# Mutating an antibody Fv against bacterial acyl carrier protein

The binder covers a largely helical surface of bacterial acyl carrier protein, where a hydrophobic patch lies beside a short loop and a few acidic side chains.

Target sequence: MKGTEREVIRDFIITKIAKNSEHREIADHDDIIEKGMIDSLGIMHLIGYLETTFEMKIGDDEILPENFTSVEAITSFVTQSR

Starting antibody Fv: VH: QVQLQESGPGLVKPSETLSLTCTVSGGSIIGLVLLWGWIRQPPGKGLEWIGSIDYTGDTEYNPSLKSRVTISVDTSKNQFSLKMNSMTAADTAVYYCARLKIEPANRGSPGFATFFEYWGQGTLVTVSS VL: QSALTQPPSVSGAPGQRVAISCTGSSAIIGEDTPVHWYQQLPRTAPKLLIYGTNKKDSGVPDRFSGSQSGTSASLVITGLQPEDEADYFCQSRNENLEVQVFGTGTKVTVL

Predicted starting complex, target first:
């Protein structure tokens, strides 16, 4: 199940969020915040998508860099929080 | 409980630089949808936003003050700071630090709401010879 | 320049309804730019009251409500209480200028 969630998350970031116009490839551990691929507005859109797609609630105290810096971090957060 | 506490001198001479620090306790300054702001209120008057900073150091400033304001953040100390150059009597005010929160304006909307969630107690800064 | 205008004062007897308006340009008040409200009791810091047009902060009494229509927002206090005597400020963000804007403030007096 984690692999399926990972690919859904990766695809959403690539297609709907990413600001980088070069390549549409993101490695699992790429720091998407430091690379400027996602900003605060993008984070809010991602949170809305995750809550809807995975039927979860994300608390304000969980919106931390360690949970959202990469595809791997986001996938682990979603899997752990369900 | 997140709490904010302003610290710095209460008296500043004309033309000198104001330096204030806000210490955040009961929570981390690090947060993806949090901003840390400075606001001032002259005695008996309204509120004026000075500027805001996020944990990465990205800033926004009130255009009317931008030329003389610098806001900085130190995540290792859980603090953020205000420097304001060239102080005059018109800058006498209570200075507040605050945590701002960012939320979507509406679901599916491209815009977002930013509001001042928690405020410090404020510190009076008087500019006088 | 961006401005949010409020009446300087409003008053009411205990138990009555008072409303505070907050008006601005379409760049500051609109569907994508909700208005927030703060209560400032005498000699204290402002405190968040209403955010996102109509959402109450934790612990805010039910007698407070917010609404927004066109380029105007309103804070309504029903069943006015003596402890509601305070200054009230609206606030919004001008997205184009990337600035935070506070309203001029309204003093609520309980008669």

Numbering runs sequentially along each chain. All structures and binding effects described here are computed rather than measured.

At the start, heavy-chain Leu32 in CDR-H1 nestles among target Ile33, Ile43, Ile63, Leu64, Pro65 and Phe68. Its neighbor Val33 meets target Ile43, Met44 and Ile63, while heavy-chain Ile30 and Tyr55 rest on target Pro65. From CDR-H3, Ile102, Pro104 and Phe112 cover target Ser40, Met44 and Leu41, respectively, and heavy-chain Lys101 forms a salt bridge with target Asp60.

Each variant is built on, and compared with, the best design so far, called the current lead.

## Heavy-chain Ile30Met + Val33Gly + Pro110Leu

The predicted binding call for Ile30Met + Val33Gly + Pro110Leu is a loss. The variant has no reliable modelled pose, so its contacts are unknown. Glycine removes the side chain that heavy-chain Val33 places against target Ile43, Met44 and Ile63, a plausible cost. However, heavy-chain Ile30, on target Pro65, and heavy-chain Pro110, which grazes target Leu41 and His45, change too. The starting design remains the current lead.

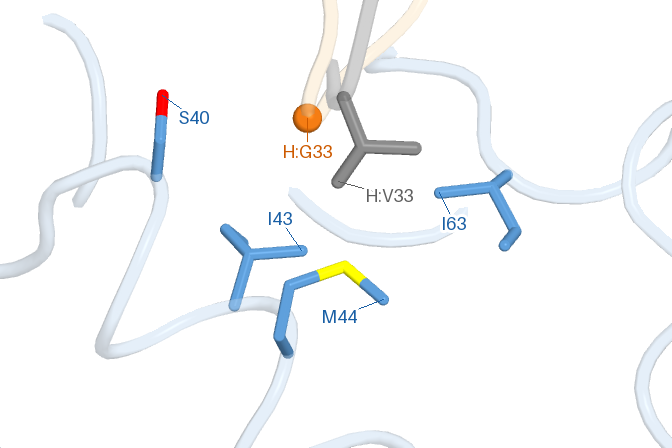
Heavy-chain Val33Gly is shown with the old residue in gray, the new one in orange, and target Ser40, Ile43, Met44 and Ile63 in blue. In every panel, a dashed line is a polar contact in that particular model; the text follows the consensus of the predictions, so the two can differ.

## Heavy-chain Ile30Arg + light-chain Asn96Lys

For the Ile30Arg + Asn96Lys variant, the predicted affinity improves. Heavy-chain Arg30 keeps the contact with target Pro65 and adds a salt bridge to target Glu66. Arginine suits such a boundary because its hydrocarbon stem can pack while its charged tip reaches an acid. Light-chain position 96, in CDR-L3, has no lasting target contact before or after, making the bridge the likelier, though unproven, cause. Both mutations enter the current lead.

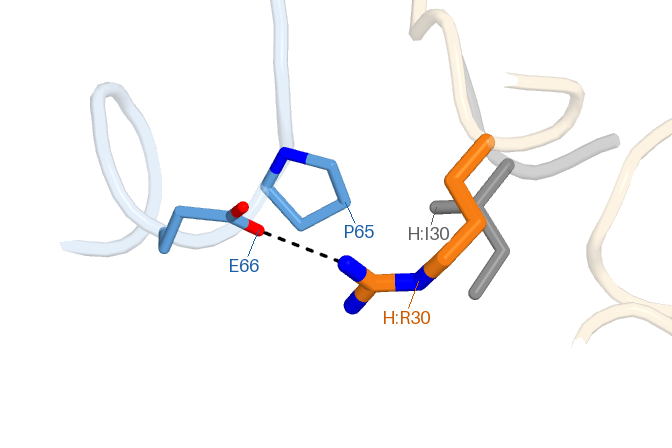
Heavy-chain Ile30Arg is shown beside target Pro65 and Glu66.

## Heavy-chain Arg30Glu + Val33Trp

In the prediction, Arg30Glu + Val33Trp renders the binder far less sticky toward the target. No dependable pose emerges, but chemistry suggests two problems. Glutamate puts a negative charge where arginine pairs with target Glu66, and tryptophan may be too bulky for valine's place beside target Ile43, Met44 and Ile63. Neither mutation is kept.

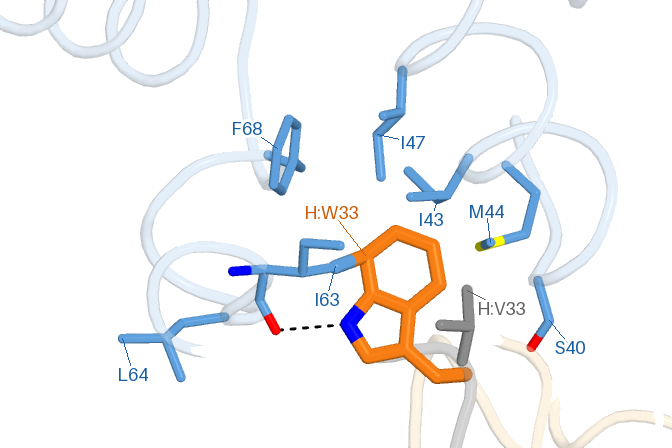
Heavy-chain Val33Trp is shown among target Ser40, Ile43, Met44, Ile47, Ile63, Leu64 and Phe68.

## Heavy-chain Arg99His

If Arg99His is introduced, binding is expected to weaken. Neither residue holds a steady target contact from this position at the base of CDR-H3, so the contacts do not explain the loss. Arginine might support the loop or supply useful charge near an acidic surface. The current lead retains it.

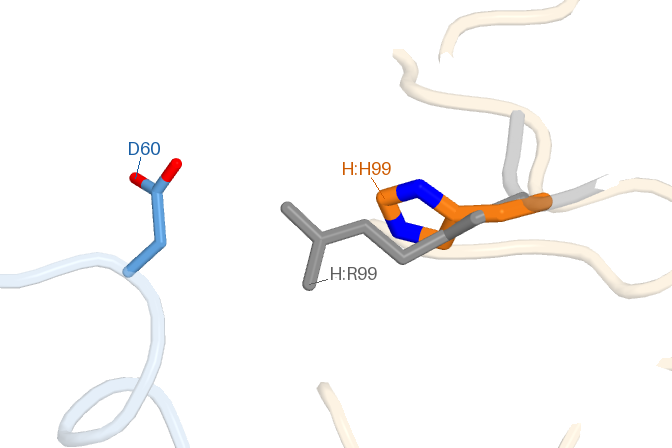
Heavy-chain Arg99His is shown with target Asp60.

## Heavy-chain Gly31Phe + Phe112Trp

Following Gly31Phe + Phe112Trp, the complex is predicted to be much less stable. In the current lead, heavy-chain Gly31 just brushes target Ile63 and Leu64, and heavy-chain Phe112 lies against target Leu41. Both replacements add bulk and could crowd the interface, but the variant cannot be placed with confidence, and either might be responsible. Both are dropped.

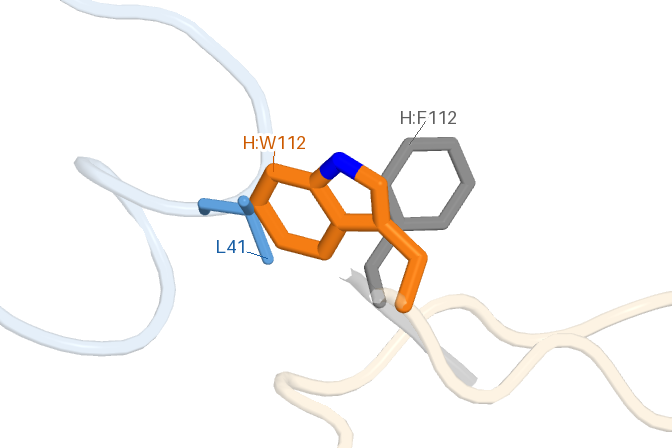
Heavy-chain Phe112Trp is shown near target Leu41, with the variant overlaid on the earlier design's pose.

## Heavy-chain Thr56Lys

The computed binding call for Thr56Lys is a gain. This CDR-H2 position makes no persistent target contact as threonine or lysine, so no direct interaction accounts for the result. Longer-range attraction to the target's acidic residues is one possibility. Heavy-chain Lys56 joins the current lead.

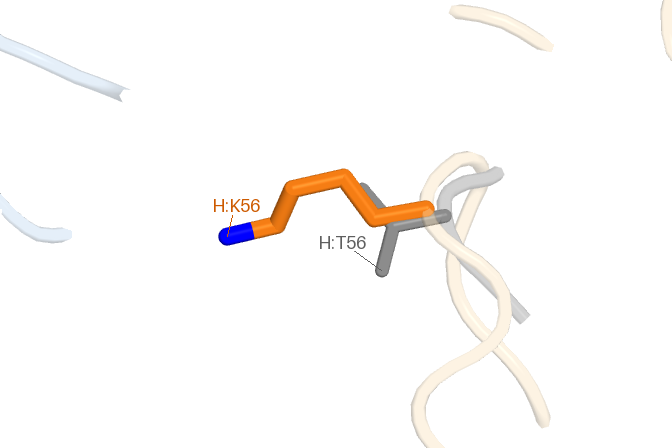
Heavy-chain Thr56Lys is shown with no target residue near enough to draw.

## Heavy-chain Leu32Ile + Phe112Pro

For the Leu32Ile + Phe112Pro variant, the modelled affinity declines. Isoleucine branches closer to the backbone than leucine does. Here it keeps most of the hydrophobic contacts and the backbone hydrogen bond with target Ile63, and picks up a hydrogen bond to target Ser40, but it no longer reaches target Ile43. Heavy-chain Pro112 also loses the contact with target Leu41. Either gap in packing could explain the decline, and the current lead stands.

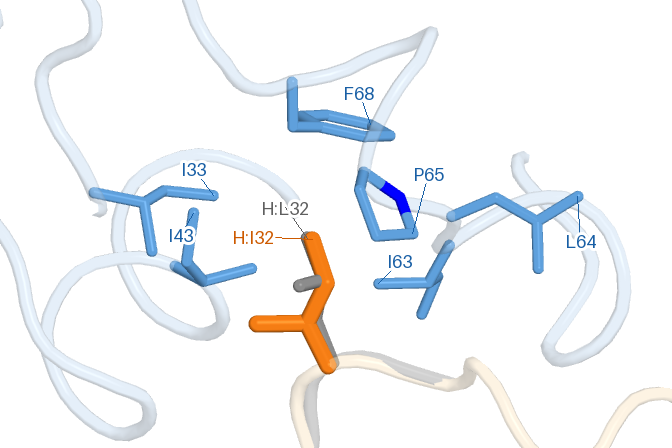
Heavy-chain Leu32Ile is shown among target Ile33, Ile43, Ile63, Leu64, Pro65 and Phe68.

## Heavy-chain Gly31Phe + Val33Tyr

As modelled, Gly31Phe + Val33Tyr leaves the binder about as sticky as before. Heavy-chain Phe31 now leans on target Asp61 and Leu64. Heavy-chain Tyr33 retains target Met44 and Ile63 but trades Ser40 and Ile43 for Asp60.

The pose also shifts: heavy-chain Tyr55 reaches target Ile33, and heavy-chain Phe112 takes over target Met44 and His45 from heavy-chain Pro104. Aromatic rings can therefore fit in CDR-H1, apparently through a rearrangement whose gains and losses cancel. The pair is not carried forward.

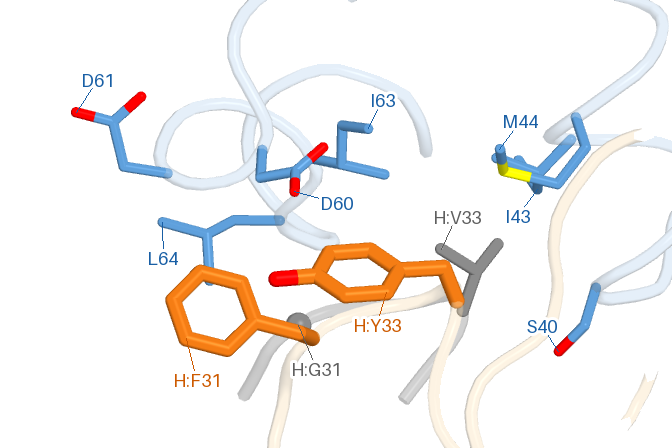
Heavy-chain Gly31Phe + Val33Tyr is shown with target Ser40, Ile43, Met44, Asp60, Asp61, Ile63 and Leu64.

## Heavy-chain Gly26Ser + Gly31Ser

If Gly26Ser + Gly31Ser is introduced, binding is predicted to weaken. Heavy-chain position 26 stays out of steady contact, while heavy-chain Ser31 skims target Ile63 and Leu64, as glycine does, and now Asp60. These faint contacts explain little. Glycine permits backbone angles that serine disfavors, so the shape of CDR-H1 may be affected. Both glycines stay.

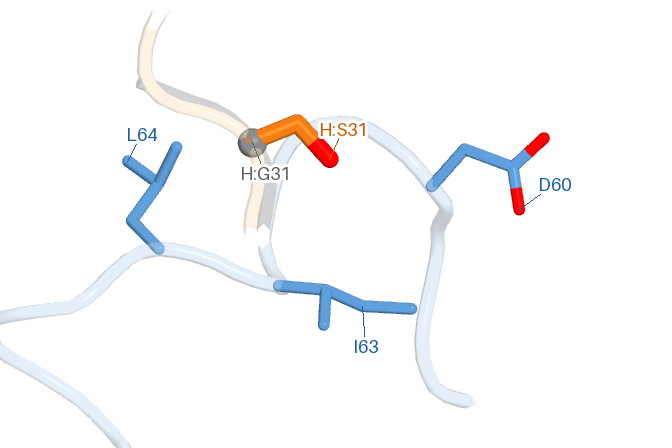
Heavy-chain Gly31Ser is shown near target Asp60, Ile63 and Leu64.

## Heavy-chain Leu32Asp + Tyr55Trp + Ile102Val

Following Leu32Asp + Tyr55Trp + Ile102Val, the computed complex is far less stable. There is no trustworthy pose to inspect. Aspartate is the main suspect, since burying a charge in leucine's hydrophobic pocket would be costly. The other mutations may contribute by enlarging the ring on target Pro65 and shortening the side chain on target Ser40. The current lead is unchanged.

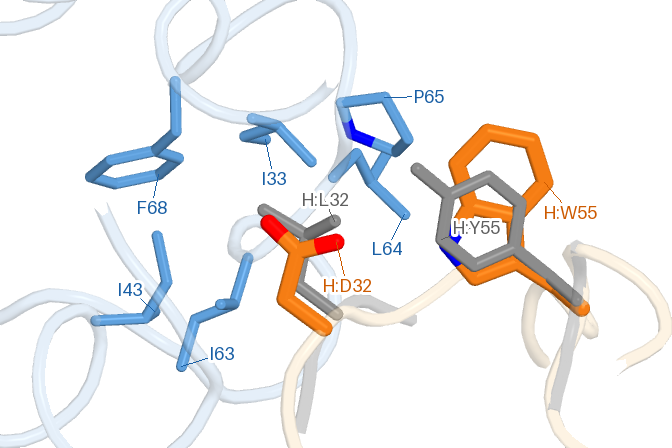
Heavy-chain Leu32Asp + Tyr55Trp is overlaid on the earlier design's pose, with target Ile33, Ile43, Ile63, Leu64, Pro65 and Phe68.

## Heavy-chain Val33Arg

The predicted binding call for Val33Arg is a loss. Arginine still touches target Met44 and Ile63 and even forms a salt bridge with target Asp60. However, it gives up target Ser40 and Ile43, and heavy-chain Pro104 loses target His45. The new charge pair apparently fails to repay the lost packing and the cost of partly removing arginine from water. Valine stays in the current lead.

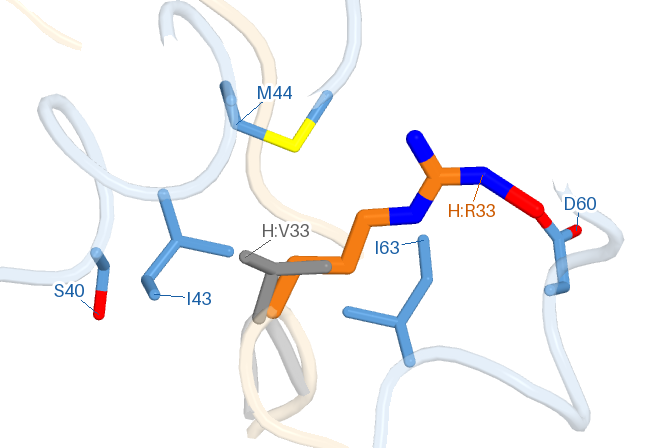
Heavy-chain Val33Arg is shown with target Ser40, Ile43, Met44, Asp60 and Ile63.

## Heavy-chain Gly26Asn + Glu117His

For the Gly26Asn + Glu117His variant, the predicted affinity holds roughly steady. Heavy-chain Glu117, in CDR-H3, sits near the like charge of target Asp60, and histidine removes that pairing while making only a glancing contact. Heavy-chain Arg99 gains a salt bridge to target Asp61, and heavy-chain Lys101 gains packing against target Met44 and Asp60. Heavy-chain position 26 remains off the interface. The contacts do not explain why these apparent benefits yield no gain, and neither mutation is adopted.

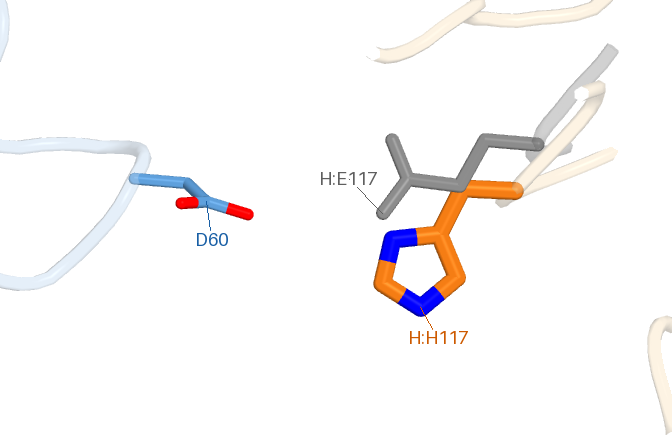
Heavy-chain Glu117His is shown beside target Asp60.

## Heavy-chain Val33Ile + Gly108Asp + Ala113Thr

Val33Ile + Gly108Asp + Ala113Thr is predicted to make the binder stickier toward the target. Heavy-chain Ile33 keeps target Ile43, Met44 and Ile63, though not Ser40, and its extra carbon may fill the hydrophobic space better. The two CDR-H3 positions have no regular target contact before or after, yet heavy-chain Glu103 now meets target Met44, so they may adjust the loop. Credit cannot be divided, and all three pass into the current lead.

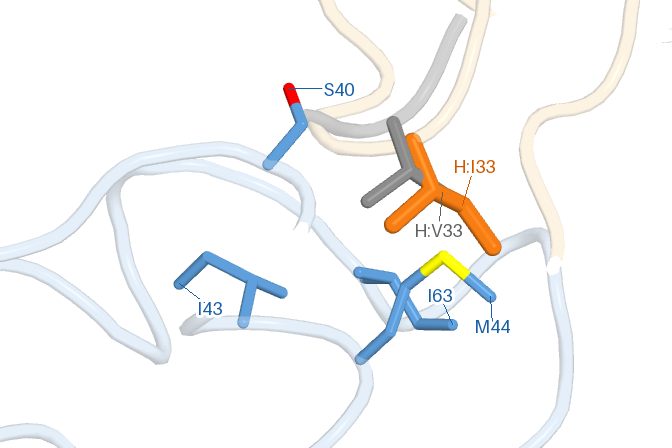
Heavy-chain Val33Ile is shown with target Ser40, Ile43, Met44 and Ile63.

## Heavy-chain Ile102Leu + Pro104Leu

If Ile102Leu + Pro104Leu is introduced, binding is expected to improve. Heavy-chain Leu102 lets go of target Ser40 but keeps Met44, while heavy-chain Leu104 covers target His45 as well as the Met44 that proline touches. Heavy-chain Phe112 also settles against target Met44 as heavy-chain Glu103 leaves it. Surrounding this flexible, nonpolar methionine with hydrophobic side chains plausibly explains the pair's benefit. Both leucines enter the current lead.

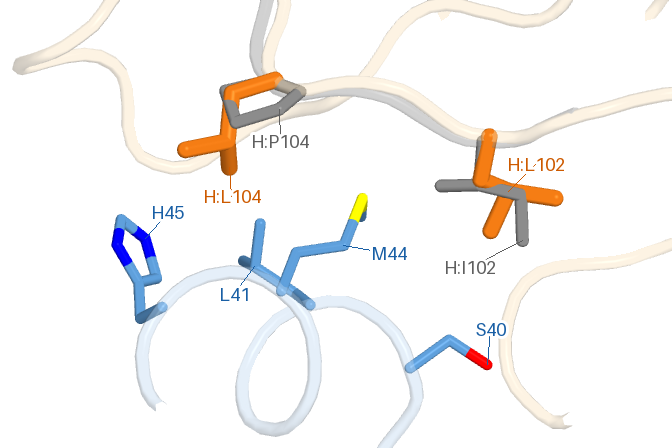
Heavy-chain Ile102Leu + Pro104Leu is shown with target Ser40, Leu41, Met44 and His45.

## Heavy-chain Asp58Thr + light-chain Asn54Thr + light-chain Glu98Gly

Following Asp58Thr + Asn54Thr + Glu98Gly, the modelled complex is about equally stable. These positions, in CDR-H2, CDR-L2 and CDR-L3 respectively, have no sustained target contact in either form. Removing two acids brings no clear benefit, which cautions against assuming that a more positive binder always fares better. The mutations are left out.

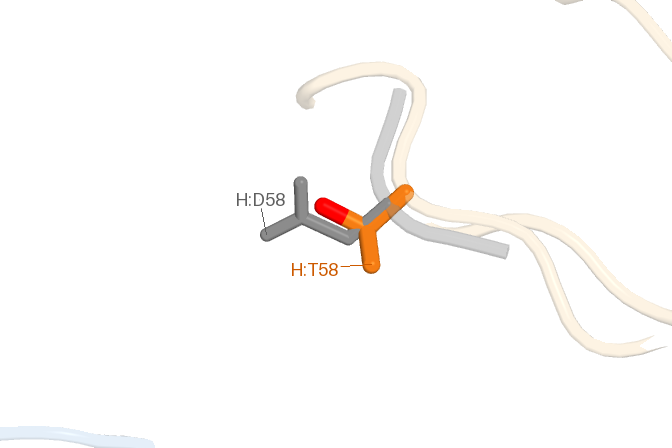
Heavy-chain Asp58Thr is shown with no target residue close enough to draw.

## The resulting design

The best design carries heavy-chain Ile30Arg + Val33Ile + Thr56Lys + Ile102Leu + Pro104Leu + Gly108Asp + Ala113Thr and light-chain Asn96Lys. Its predicted binding is far better than the starting design's, and its interface is modelled with confidence.

Final sequence: VH: QVQLQESGPGLVKPSETLSLTCTVSGGSIRGLILLWGWIRQPPGKGLEWIGSIDYKGDTEYNPSLKSRVTISVDTSKNQFSLKMNSMTAADTAVYYCARLKLELANRDSPGFTTFFEYWGQGTLVTVSS VL: QSALTQPPSVSGAPGQRVAISCTGSSAIIGEDTPVHWYQQLPRTAPKLLIYGTNKKDSGVPDRFSGSQSGTSASLVITGLQPEDEADYFCQSRNEKLEVQVFGTGTKVTVL

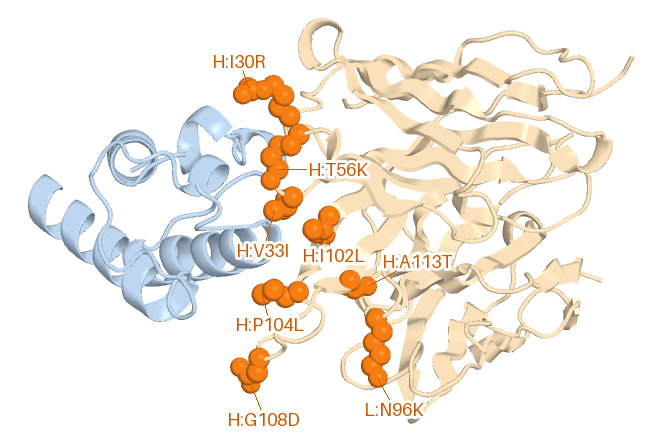
The whole final complex shows the target in pale blue and the binder in pale orange, with side chains that differ from the start as orange spheres.

## What this target wants from a binder

The predictions favor a hydrophobic heavy-chain interface with positive charges at its rim. Heavy-chain Leu32 occupies the central pocket and hydrogen bonds through its backbone to target Ser40 and Ile63. Beside it, heavy-chain position 33 suits a branched aliphatic side chain, isoleucine in the best design. Heavy-chain Leu102, Leu104 and Phe112 gather around target Met44, and the ring of heavy-chain Tyr55 covers target Pro65.

At the rim, heavy-chain Arg30 and Lys101 pair with target Glu66 and Asp60, respectively. The predictions also prefer heavy-chain Lys56 and Arg99, although direct contacts do not show why.

They argue against arginine at heavy-chain position 33, even with a salt bridge on offer. Less certainly, because the mutations come in combinations, they disfavor acids at heavy-chain positions 30 and 32, glycine or tryptophan at 33, serines in place of both Gly26 and Gly31, and replacing Leu32 or Phe112. Overall, the predictions favor preserving the hydrophobic fit and adding charge pairs where they cost no packing.